# Fitting a helical minibinder to a galactose-binding domain

An exposed β-sheet poses an awkward chemical problem: a binder must cover its hydrophobic side chains while accommodating the polar and charged groups around them. The target here was a beta-galactosidase galactose-binding domain-containing protein from Lactobacillales, and the binder was an 87-residue minibinder. All structures and binding outcomes came from a prediction model, not from laboratory measurements.

Target sequence: MQPSFYRYEFNLDEVEDCFIDLSKFGKGVVFVNQTNIGRFWEVGPTLSLYIPSGFLNVGRNEIVIFETEGTYQPEINLVKAPVYKEMREG

Starting binder: SEEELEEELTRLMFYIVAGMLVLYNAGDDPADLRKIAKSLARELRKNYSREQIRDRFRKTVRVLRAQGYDVSEEFIEMMERNFLNPQ

Predicted complex (target, then binder):
């Protein structure tokens, strides 16, 4: 896998605090409208990053994910609660 | 166009330098960071000269410092060795 930058553009009618669900990504950092909001890594336990409403715009927004393992997703999900890693092993 | 390519380099370099800086300041594995830097340089060289990349890198460091990022000389040296002058 090769380090990649994935850009997601979307419009919002209103802004509110939320989380970006990173559970389907590997490792990297996230930018919301060019502001870094943190790092993520698939080992968990937390698989999301908090986005204060003040980082979002009514209208057009951009999220860029610097994915160091190159894992691609066609869409991103903004959710209202943190996402945690499910533990399935014995 | 030449203007579109230069605008794209400006945007890409911001994310490259800021992203690498965040990982570096967080204490990520130096060996991984060197590999990532080299890989990113190879991708940029497909469309940009070494001189264009070096010039934009230096401008981007100035922008990030003006925005309040902690861009250490140690980080700059790591990027010089692995991103600007990969072996």
């Amino acid at each position: 896998m090769q380090p990649s930058f994935y850009r997601y553009e979307f419009n919002l009618d209103e802004v509110e605090d939320c989380f970006i669900d990173l559970s389907k990504f590997g490792k990297g950092v996230v930018f919301v409208n060019q502001t870094n909001i943190g790092r993520f890594w698939e080992v968990g336990p937390t698989l999301s990053l908090y986005i204060p409403s003040g980082f979002l715009n009514v209208g057009r927004n951009e999220i860029v994910i610097f994915e160091t393992e190159g894992t691609y997703q066609p869409e991103i999900n903004l959710v209202k609660a943190p996402v945690y890693k499910e533990m399935r092993e014995g | 166009s030449e203007e579109e390519l230069e605008e794209e380099l400006t945007r890409l370099m911001f994310y490259i330098v800021a992203g690498m800086l965040v990982l570096y300041n967080a204490g990520d594995d130096p060996a991984d960071l060197r590999k990532i830097a080299k890989s990113l340089a190879r991708e940029l060289r497909k469309n940009y000269s070494r001189e264009q990349i070096r010039d934009r890198f230096r401008k981007t460091v100035r922008v990030l410092r003006a925005q309040g990022y902690d861009v250490s000389e140690e980080f700059i040296e790591m990027m010089e060795r692995n991103f600007l002058n990969p072996q």

The binder's first helix lay across the target's Phe5, Val29, Phe31, Val64 and Phe66, while its second helix reached the target's N-terminus. Each round made substitutions in the template, meaning the best design so far, and was judged against it.

## The N-terminal edge and the aromatic face

Round 1 made Ser39Lys and Tyr69Phe, and predicted binding was essentially unchanged, so the template stayed. In the second helix, Lys39 kept serine's contact with the target's Pro3, reached Met1 and hydrogen-bonded to its backbone. The binder's loop residue 69 lost a faint contact with the target's Asn36. The added bond brought no net benefit, perhaps because a chain end is mobile.

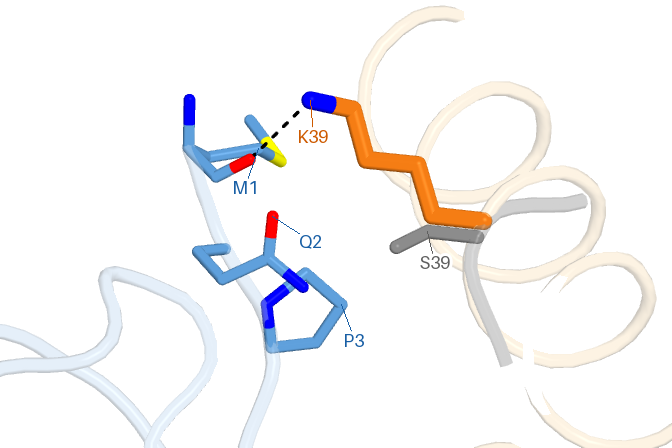
Ser39Lys beside the target's Met1, Gln2 and Pro3, with the old side chain gray, the new one orange and target residues blue. Here and below, any dashes link polar atoms that lie close in one sampled model; the description keeps to bonds found in a majority of the models.

Round 2 combined Tyr15Phe, Ala26Glu, Ile36Met and Glu43His, and the modelled interaction got weaker. Phe15 still lay against the target's Phe5, Phe31 and Val64 and added Gln34, but it had no hydroxyl to bond with Glu62. Glu26 formed no salt bridge with the target's Arg39, Met36 traded the target's Phe66 for Met1, and His43 lost the hydrogen bond to Gln2. Any of these could have contributed.

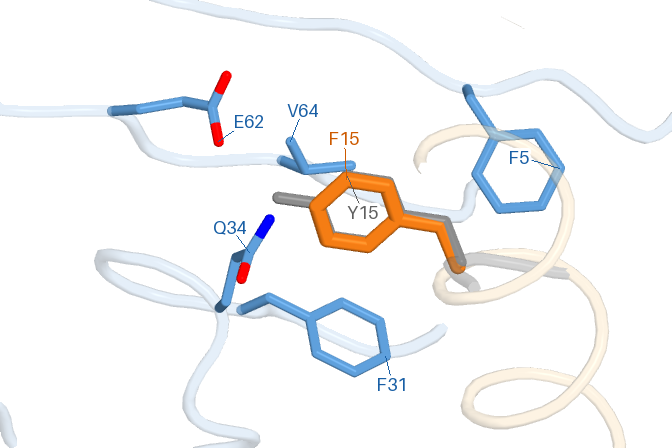
Tyr15Phe among the target's Phe5, Phe31, Gln34, Glu62 and Val64.

Round 3 introduced Ala18Pro, Val22Thr, Asp28Gly and Tyr69Phe, leaving a design much less likely to bind, by the model. Pro18 still touched the target's Phe31, but proline lacks the amide hydrogen that a helix needs. Gly28 gave up aspartate's salt bridges to the target's Lys27 and Arg39. Thr22 gained a hydrogen bond to the target's Asn36 while leaving Arg39. Helix strain and lost charge pairing were the likeliest costs.

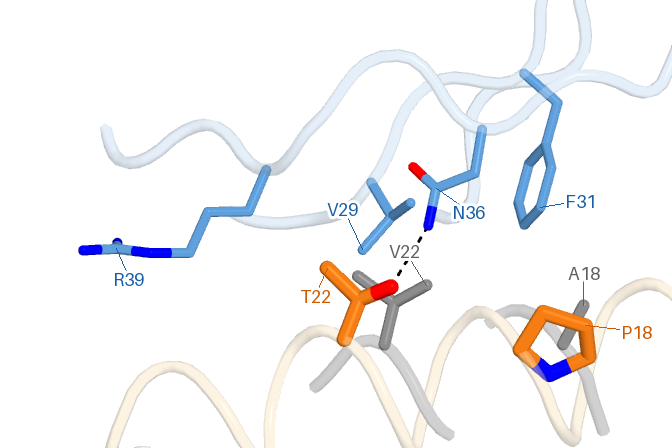
Val22Thr and Ala18Pro near the target's Val29, Phe31, Asn36 and Arg39.

With Phe14Thr, Tyr15Phe, Leu23Met and Tyr69Lys in round 4, predicted binding was greatly reduced. The short Thr14 no longer reached the target's Gln34, and Phe15 again lacked the bond to Glu62. Met23 kept the target's Phe66 and touched Thr68 but left Val29 and Arg39, while Lys69 found no partner. Together, these changes probably loosened the first helix.

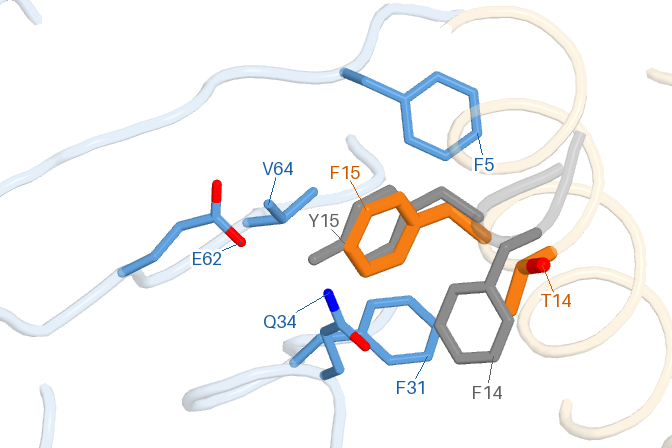
Tyr15Phe and Phe14Thr with the target's Phe5, Phe31, Gln34, Glu62 and Val64.

## The surroundings of the target's Phe66 and Arg39

Round 5 paired Arg34Glu with Ile36Ala, a combination expected to hurt badly. The binder's Ile36 had spanned the target's Pro3, Phe66 and Thr68, whereas alanine reached only Pro3. The salt bridge from the binder's Asp28 to the target's Arg39 also disappeared. Lost hydrophobic bulk was the simplest explanation, although the charge reversal at binder position 34, outside the interface, could have acted indirectly.

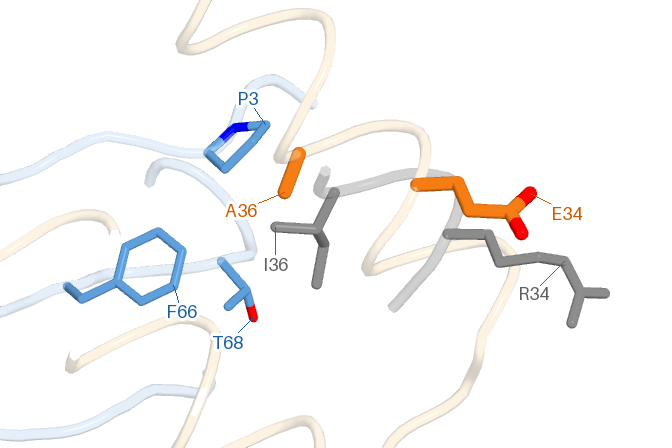
Ile36Ala and Arg34Glu, shown with the target's Pro3, Phe66 and Thr68.

In round 6, Gly19Ala and Ser39Ala reduced predicted binding. Glycine had only grazed the sheet, while the new methyl group sat against the target's Phe5, Phe31 and Phe66. The binder's Met20 lost its contact with Phe66, and Ala39 still touched Pro3. With gains and losses mixed, the contacts did not explain the result.

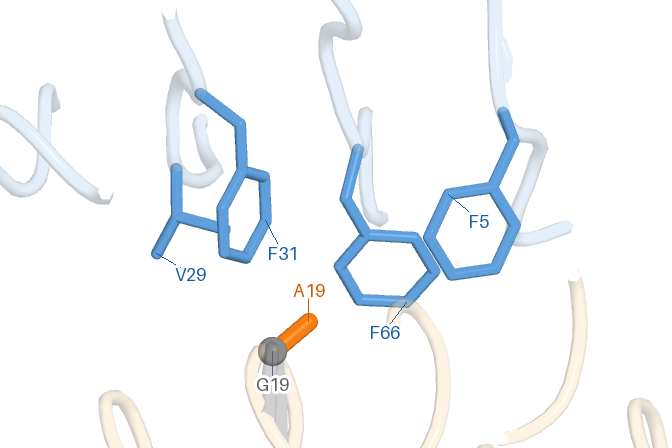
Gly19Ala facing the target's Phe5, Val29, Phe31 and Phe66.

Ala26Ser and Asp28Glu, in round 7, made no clear difference to predicted binding and were not kept. Ser26 added a hydrogen bond to the target's Arg39, while the longer Glu28 paired with Lys27 but no longer with Arg39. One polar interaction may simply have offset the other.

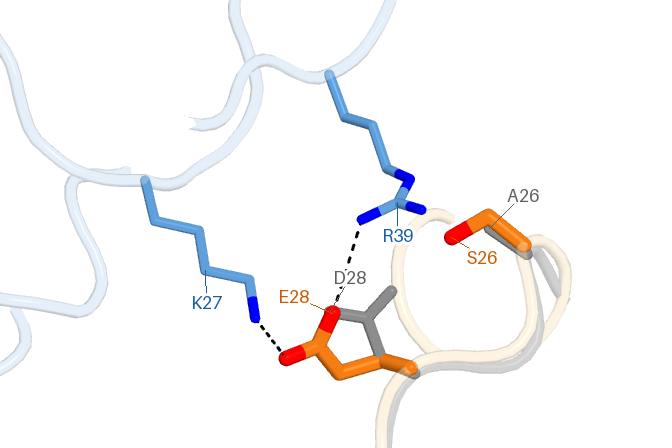
Asp28Glu and Ala26Ser beside the target's Lys27 and Arg39.

After Ala18Gly and Glu43Leu in round 8, the binder was less likely to bind, by the model. Without its methyl group, position 18 hardly reached the target's Phe31, and glycine also tends to destabilize helices. Leu43 could not make glutamate's hydrogen bond to the target's Gln2. The binder's Arg11 moved away from the like-charged target Arg7, but any relief was apparently too small.

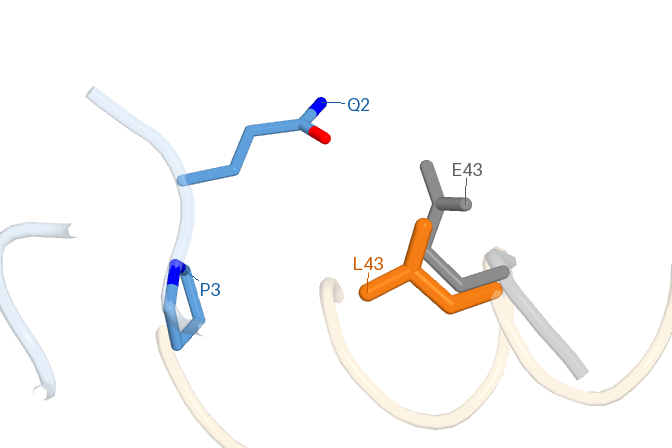
Glu43Leu near the target's Gln2 and Pro3.

Round 9 brought Ile16Gln, Met20Tyr, Leu23Tyr and Glu43Asn, and the modelled interaction got far weaker. Gln16 put a polar amide against the target's Phe5, Tyr20 scarcely met Phe66, and Asn43 lost Gln2. Tyr23 hydrogen-bonded to the backbone of the target's Gly28 but abandoned Phe66. The binder's Asp28 also lost the target's Lys27, suggesting that the larger rings had disturbed the fit.

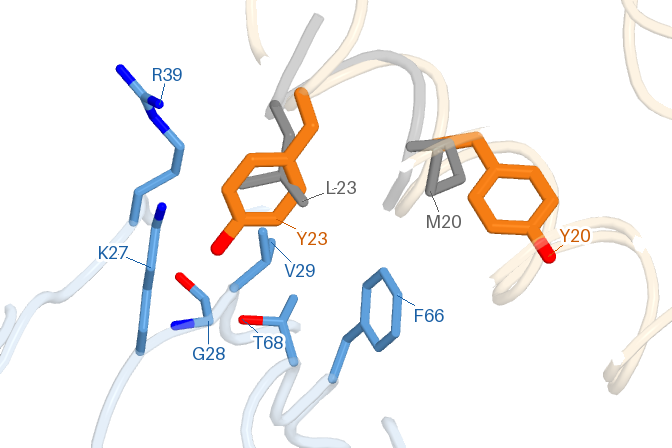
Leu23Tyr and Met20Tyr with the target's Lys27, Gly28, Val29, Arg39, Phe66 and Thr68.

Round 10 tried Arg11Ile, Tyr15Phe, Leu23Phe and Glu43His, which cut predicted binding sharply. Ile11 removed the positive charge near the target's Arg7, but the hydrogen bonds to Glu62 and Gln2 were gone. Like tyrosine, Phe23 shifted toward the target's Gly28 and Thr68 and off Phe66, which the binder's Ile36 also lost. Leucine's branched shape seemed to suit this spot better than a flat ring.

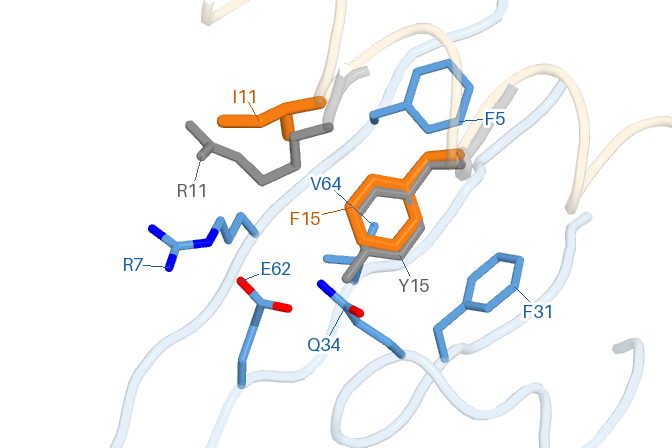
Tyr15Phe and Arg11Ile near the target's Phe5, Arg7, Phe31, Gln34, Glu62 and Val64.

## The rim of the site

Round 11 made Phe14Trp and Asp32Glu, and predicted binding was improved, so this design became the template. The larger indole of Trp14 kept the target's Gln34 and extended onto Phe31. Glu32 had no lasting contact, where aspartate had brushed the target's Lys27. Added aromatic coverage was the more plausible cause, though neither substitution was tested alone.

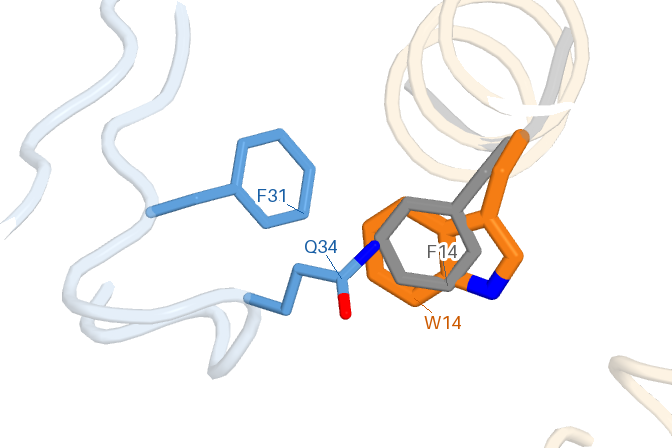
Phe14Trp beside the target's Phe31 and Gln34.

On that template, round 12 made Ser39Gly and Tyr69Phe, which were expected to hurt. Gly39 lost the target's Pro3, and the binder's Glu43 lost its hydrogen bond to Gln2, while Phe69 touched nothing steadily. New contacts from the binder's Leu12 to Phe5 and Leu40 to Pro3 did not compensate. Glycine may have made the second helix too flexible.

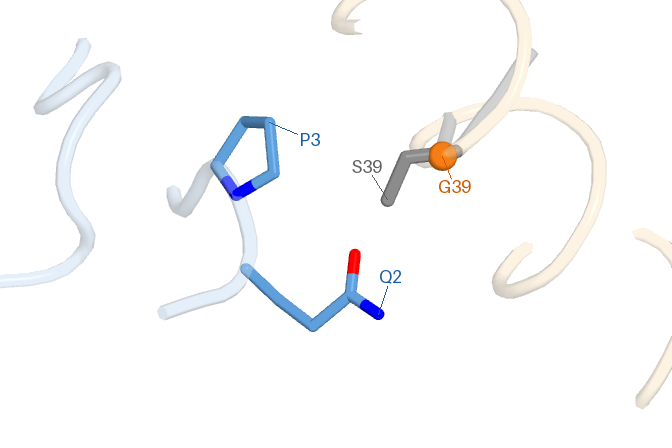
Ser39Gly near the target's Gln2 and Pro3.

## The centre of the sheet and its neighbours

Round 13 combined Ile16Tyr, Gly19Asp, Glu32Arg and Tyr69Leu, and the design was far less likely to bind, by the model. It could not be placed reliably on the target, so its contacts were unknown. In the template, Gly19 faced the target's Val29, Phe31 and Phe66. Burying a carboxylate there would be costly, making Asp19 a reasonable suspect.

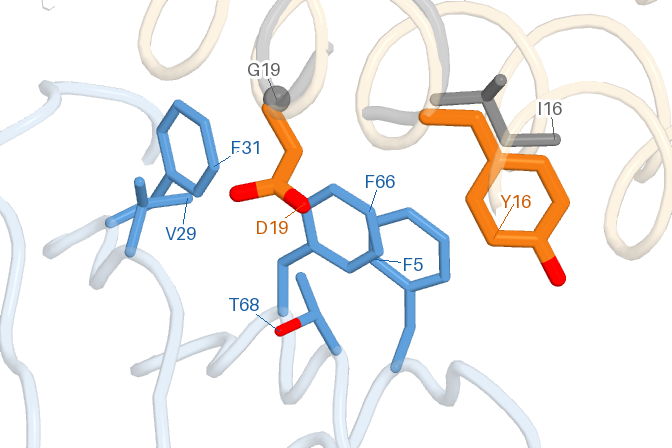
Gly19Asp and Ile16Tyr laid onto the template's pose, with the target's Phe5, Val29, Phe31, Phe66 and Thr68.

The modelled interaction got weaker in round 14, with Trp14Arg, Val22Thr, Glu43Arg and Asn47Thr. Arg14 held neither of tryptophan's target partners, Phe31 and Gln34. Thr22 again bonded to the target's Asn36, Arg43 exchanged the bond to Gln2 for one to the Pro3 backbone, and position 47 stayed out of contact. Losing the indole may have outweighed the new bonds.

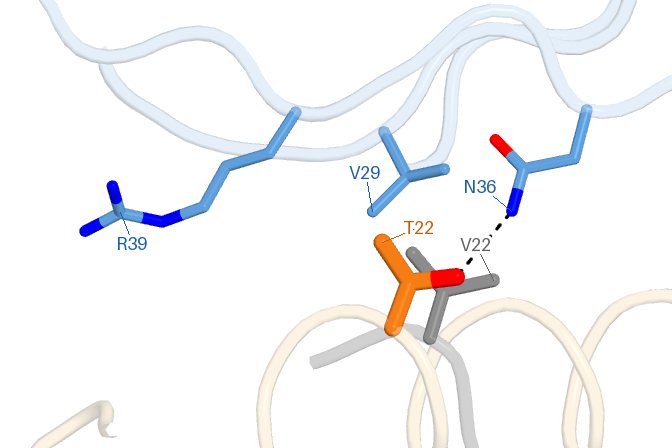
Val22Thr among the target's Val29, Asn36 and Arg39.

Round 15 made Ile16Tyr and Glu32Asn, and predicted binding fell steeply. Tyr16 still met the target's Phe5, and Asn32 had no target partner. Elsewhere, the binder's Asp28 lost its salt bridge to the target's Arg39, and Leu40 came off Phe66. The bulkier ring may have shifted the binder, but the local contacts did not account for so large a drop.

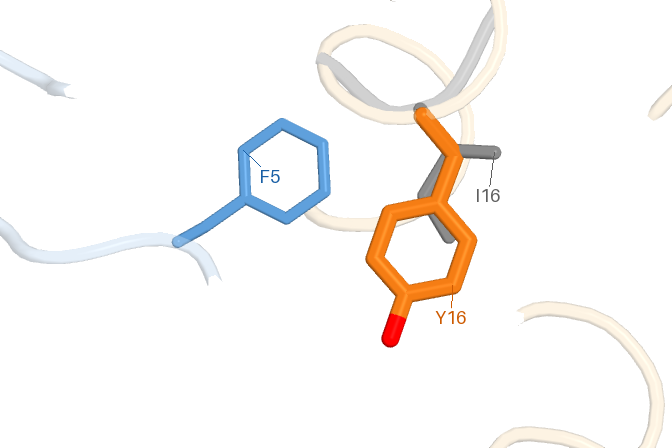
Ile16Tyr against the target's Phe5.

Arg11Tyr, Trp14Glu, Leu23Arg and Ile36Ala, in round 16, were expected to hurt severely, and the model found no trustworthy binding position. In the template, Arg11 had a salt bridge to the target's Glu62, and the other replaced side chains covered Phe31, Val29 and Phe66. Swapping that hydrophobic cover for charges and a methyl group probably left too little to anchor the binder.

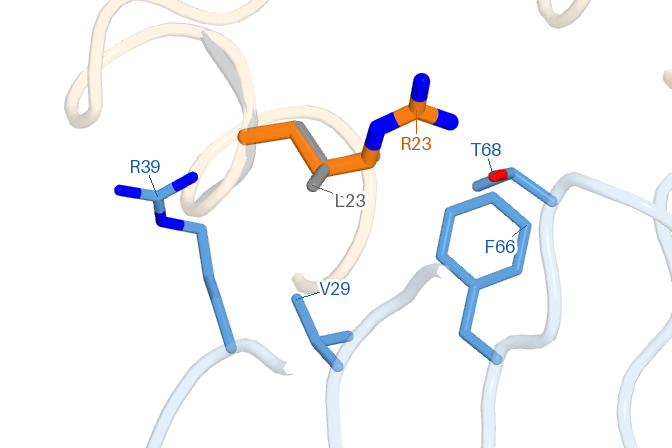
Leu23Arg laid onto the template's pose, with the target's Val29, Arg39, Phe66 and Thr68.

Round 17 introduced Tyr15Phe, Ile16Arg, Ala18Leu and Glu32Gln, and the modelled interaction got much weaker. Phe15 lost the bond to the target's Glu62, Arg16 placed a charged side chain on Phe5, and Gln32 made no contact. Leu18 lay on the target's Phe31, while the binder's Trp14 left that ring and bonded to the Gln34 backbone. The larger leucine may have crowded it out.

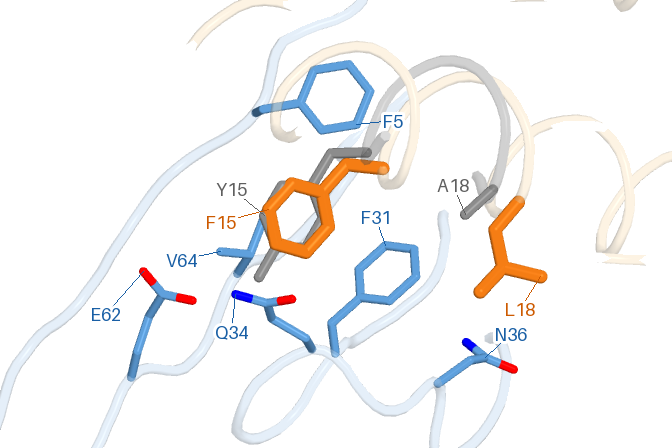
Tyr15Phe and Ala18Leu with the target's Phe5, Phe31, Gln34, Asn36, Glu62 and Val64.

Round 18 combined Gly19Ala, Val22Thr, Ile36Leu and Glu43Arg, giving a design more likely to bind, by the model, which became the template. Ala19 nestled among the target's Phe5, Val29, Phe31 and Phe66. Thr22 touched the target's Val29 and Gly38 and hydrogen-bonded to Asn36, as did the binder's Tyr69. Arg43 bonded to the target's Pro3 backbone, and Leu36 kept Pro3 and Thr68, though both it and the binder's Met20 left Phe66. Ala19, Thr22 and Arg43 had all appeared in losing designs, so their value seemed to depend on context, and no single substitution could be credited.

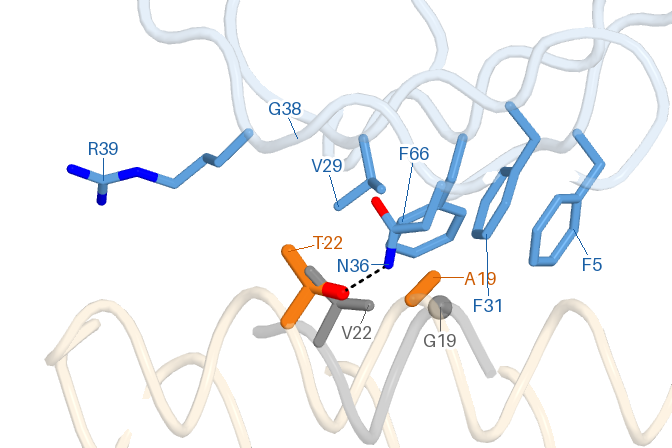
Val22Thr and Gly19Ala with the target's Phe5, Val29, Phe31, Asn36, Gly38, Arg39 and Phe66.

## What the target asked of a binder

The round 18 design was the best overall, with a confidently modelled interface and better predicted binding than the start. It carried Phe14Trp, Gly19Ala, Val22Thr, Asp32Glu, Ile36Leu and Glu43Arg.

Final binder: SEEELEEELTRLMWYIVAAMLTLYNAGDDPAELRKLAKSLARRLRKNYSREQIRDRFRKTVRVLRAQGYDVSEEFIEMMERNFLNPQ

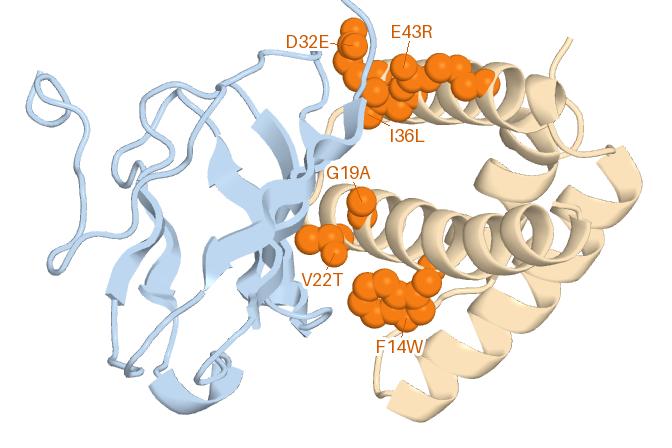
The final complex, with the target pale blue, the binder pale orange and side chains that differ from the start as orange spheres.

The predictions favored close hydrophobic coverage of the target's Phe5, Val29, Phe31 and Phe66. On the binder, that meant a large aromatic at 14, small side chains at 18 and 19, and branched aliphatic ones at 16 and 23, with 36 and 40 extending the cover from the second helix. Tyrosine was preferred at 15, although phenylalanine was never tested alone and the bond to the target's Glu62 was absent from the final model.

Around that core, the predictions favored polar partners: an acid at binder position 28 for the target's Lys27 and Arg39, Arg11 for Glu62, Thr22 and Tyr69 for the target's Asn36, and a hydrogen-bonding residue at 43 for the N-terminal segment. They disfavored designs with charges on the hydrophobic face, rings at 16 or 23, alanine at 36, or new glycines or prolines in the helices. Because substitutions always came in groups, these preferences were inferences from combinations.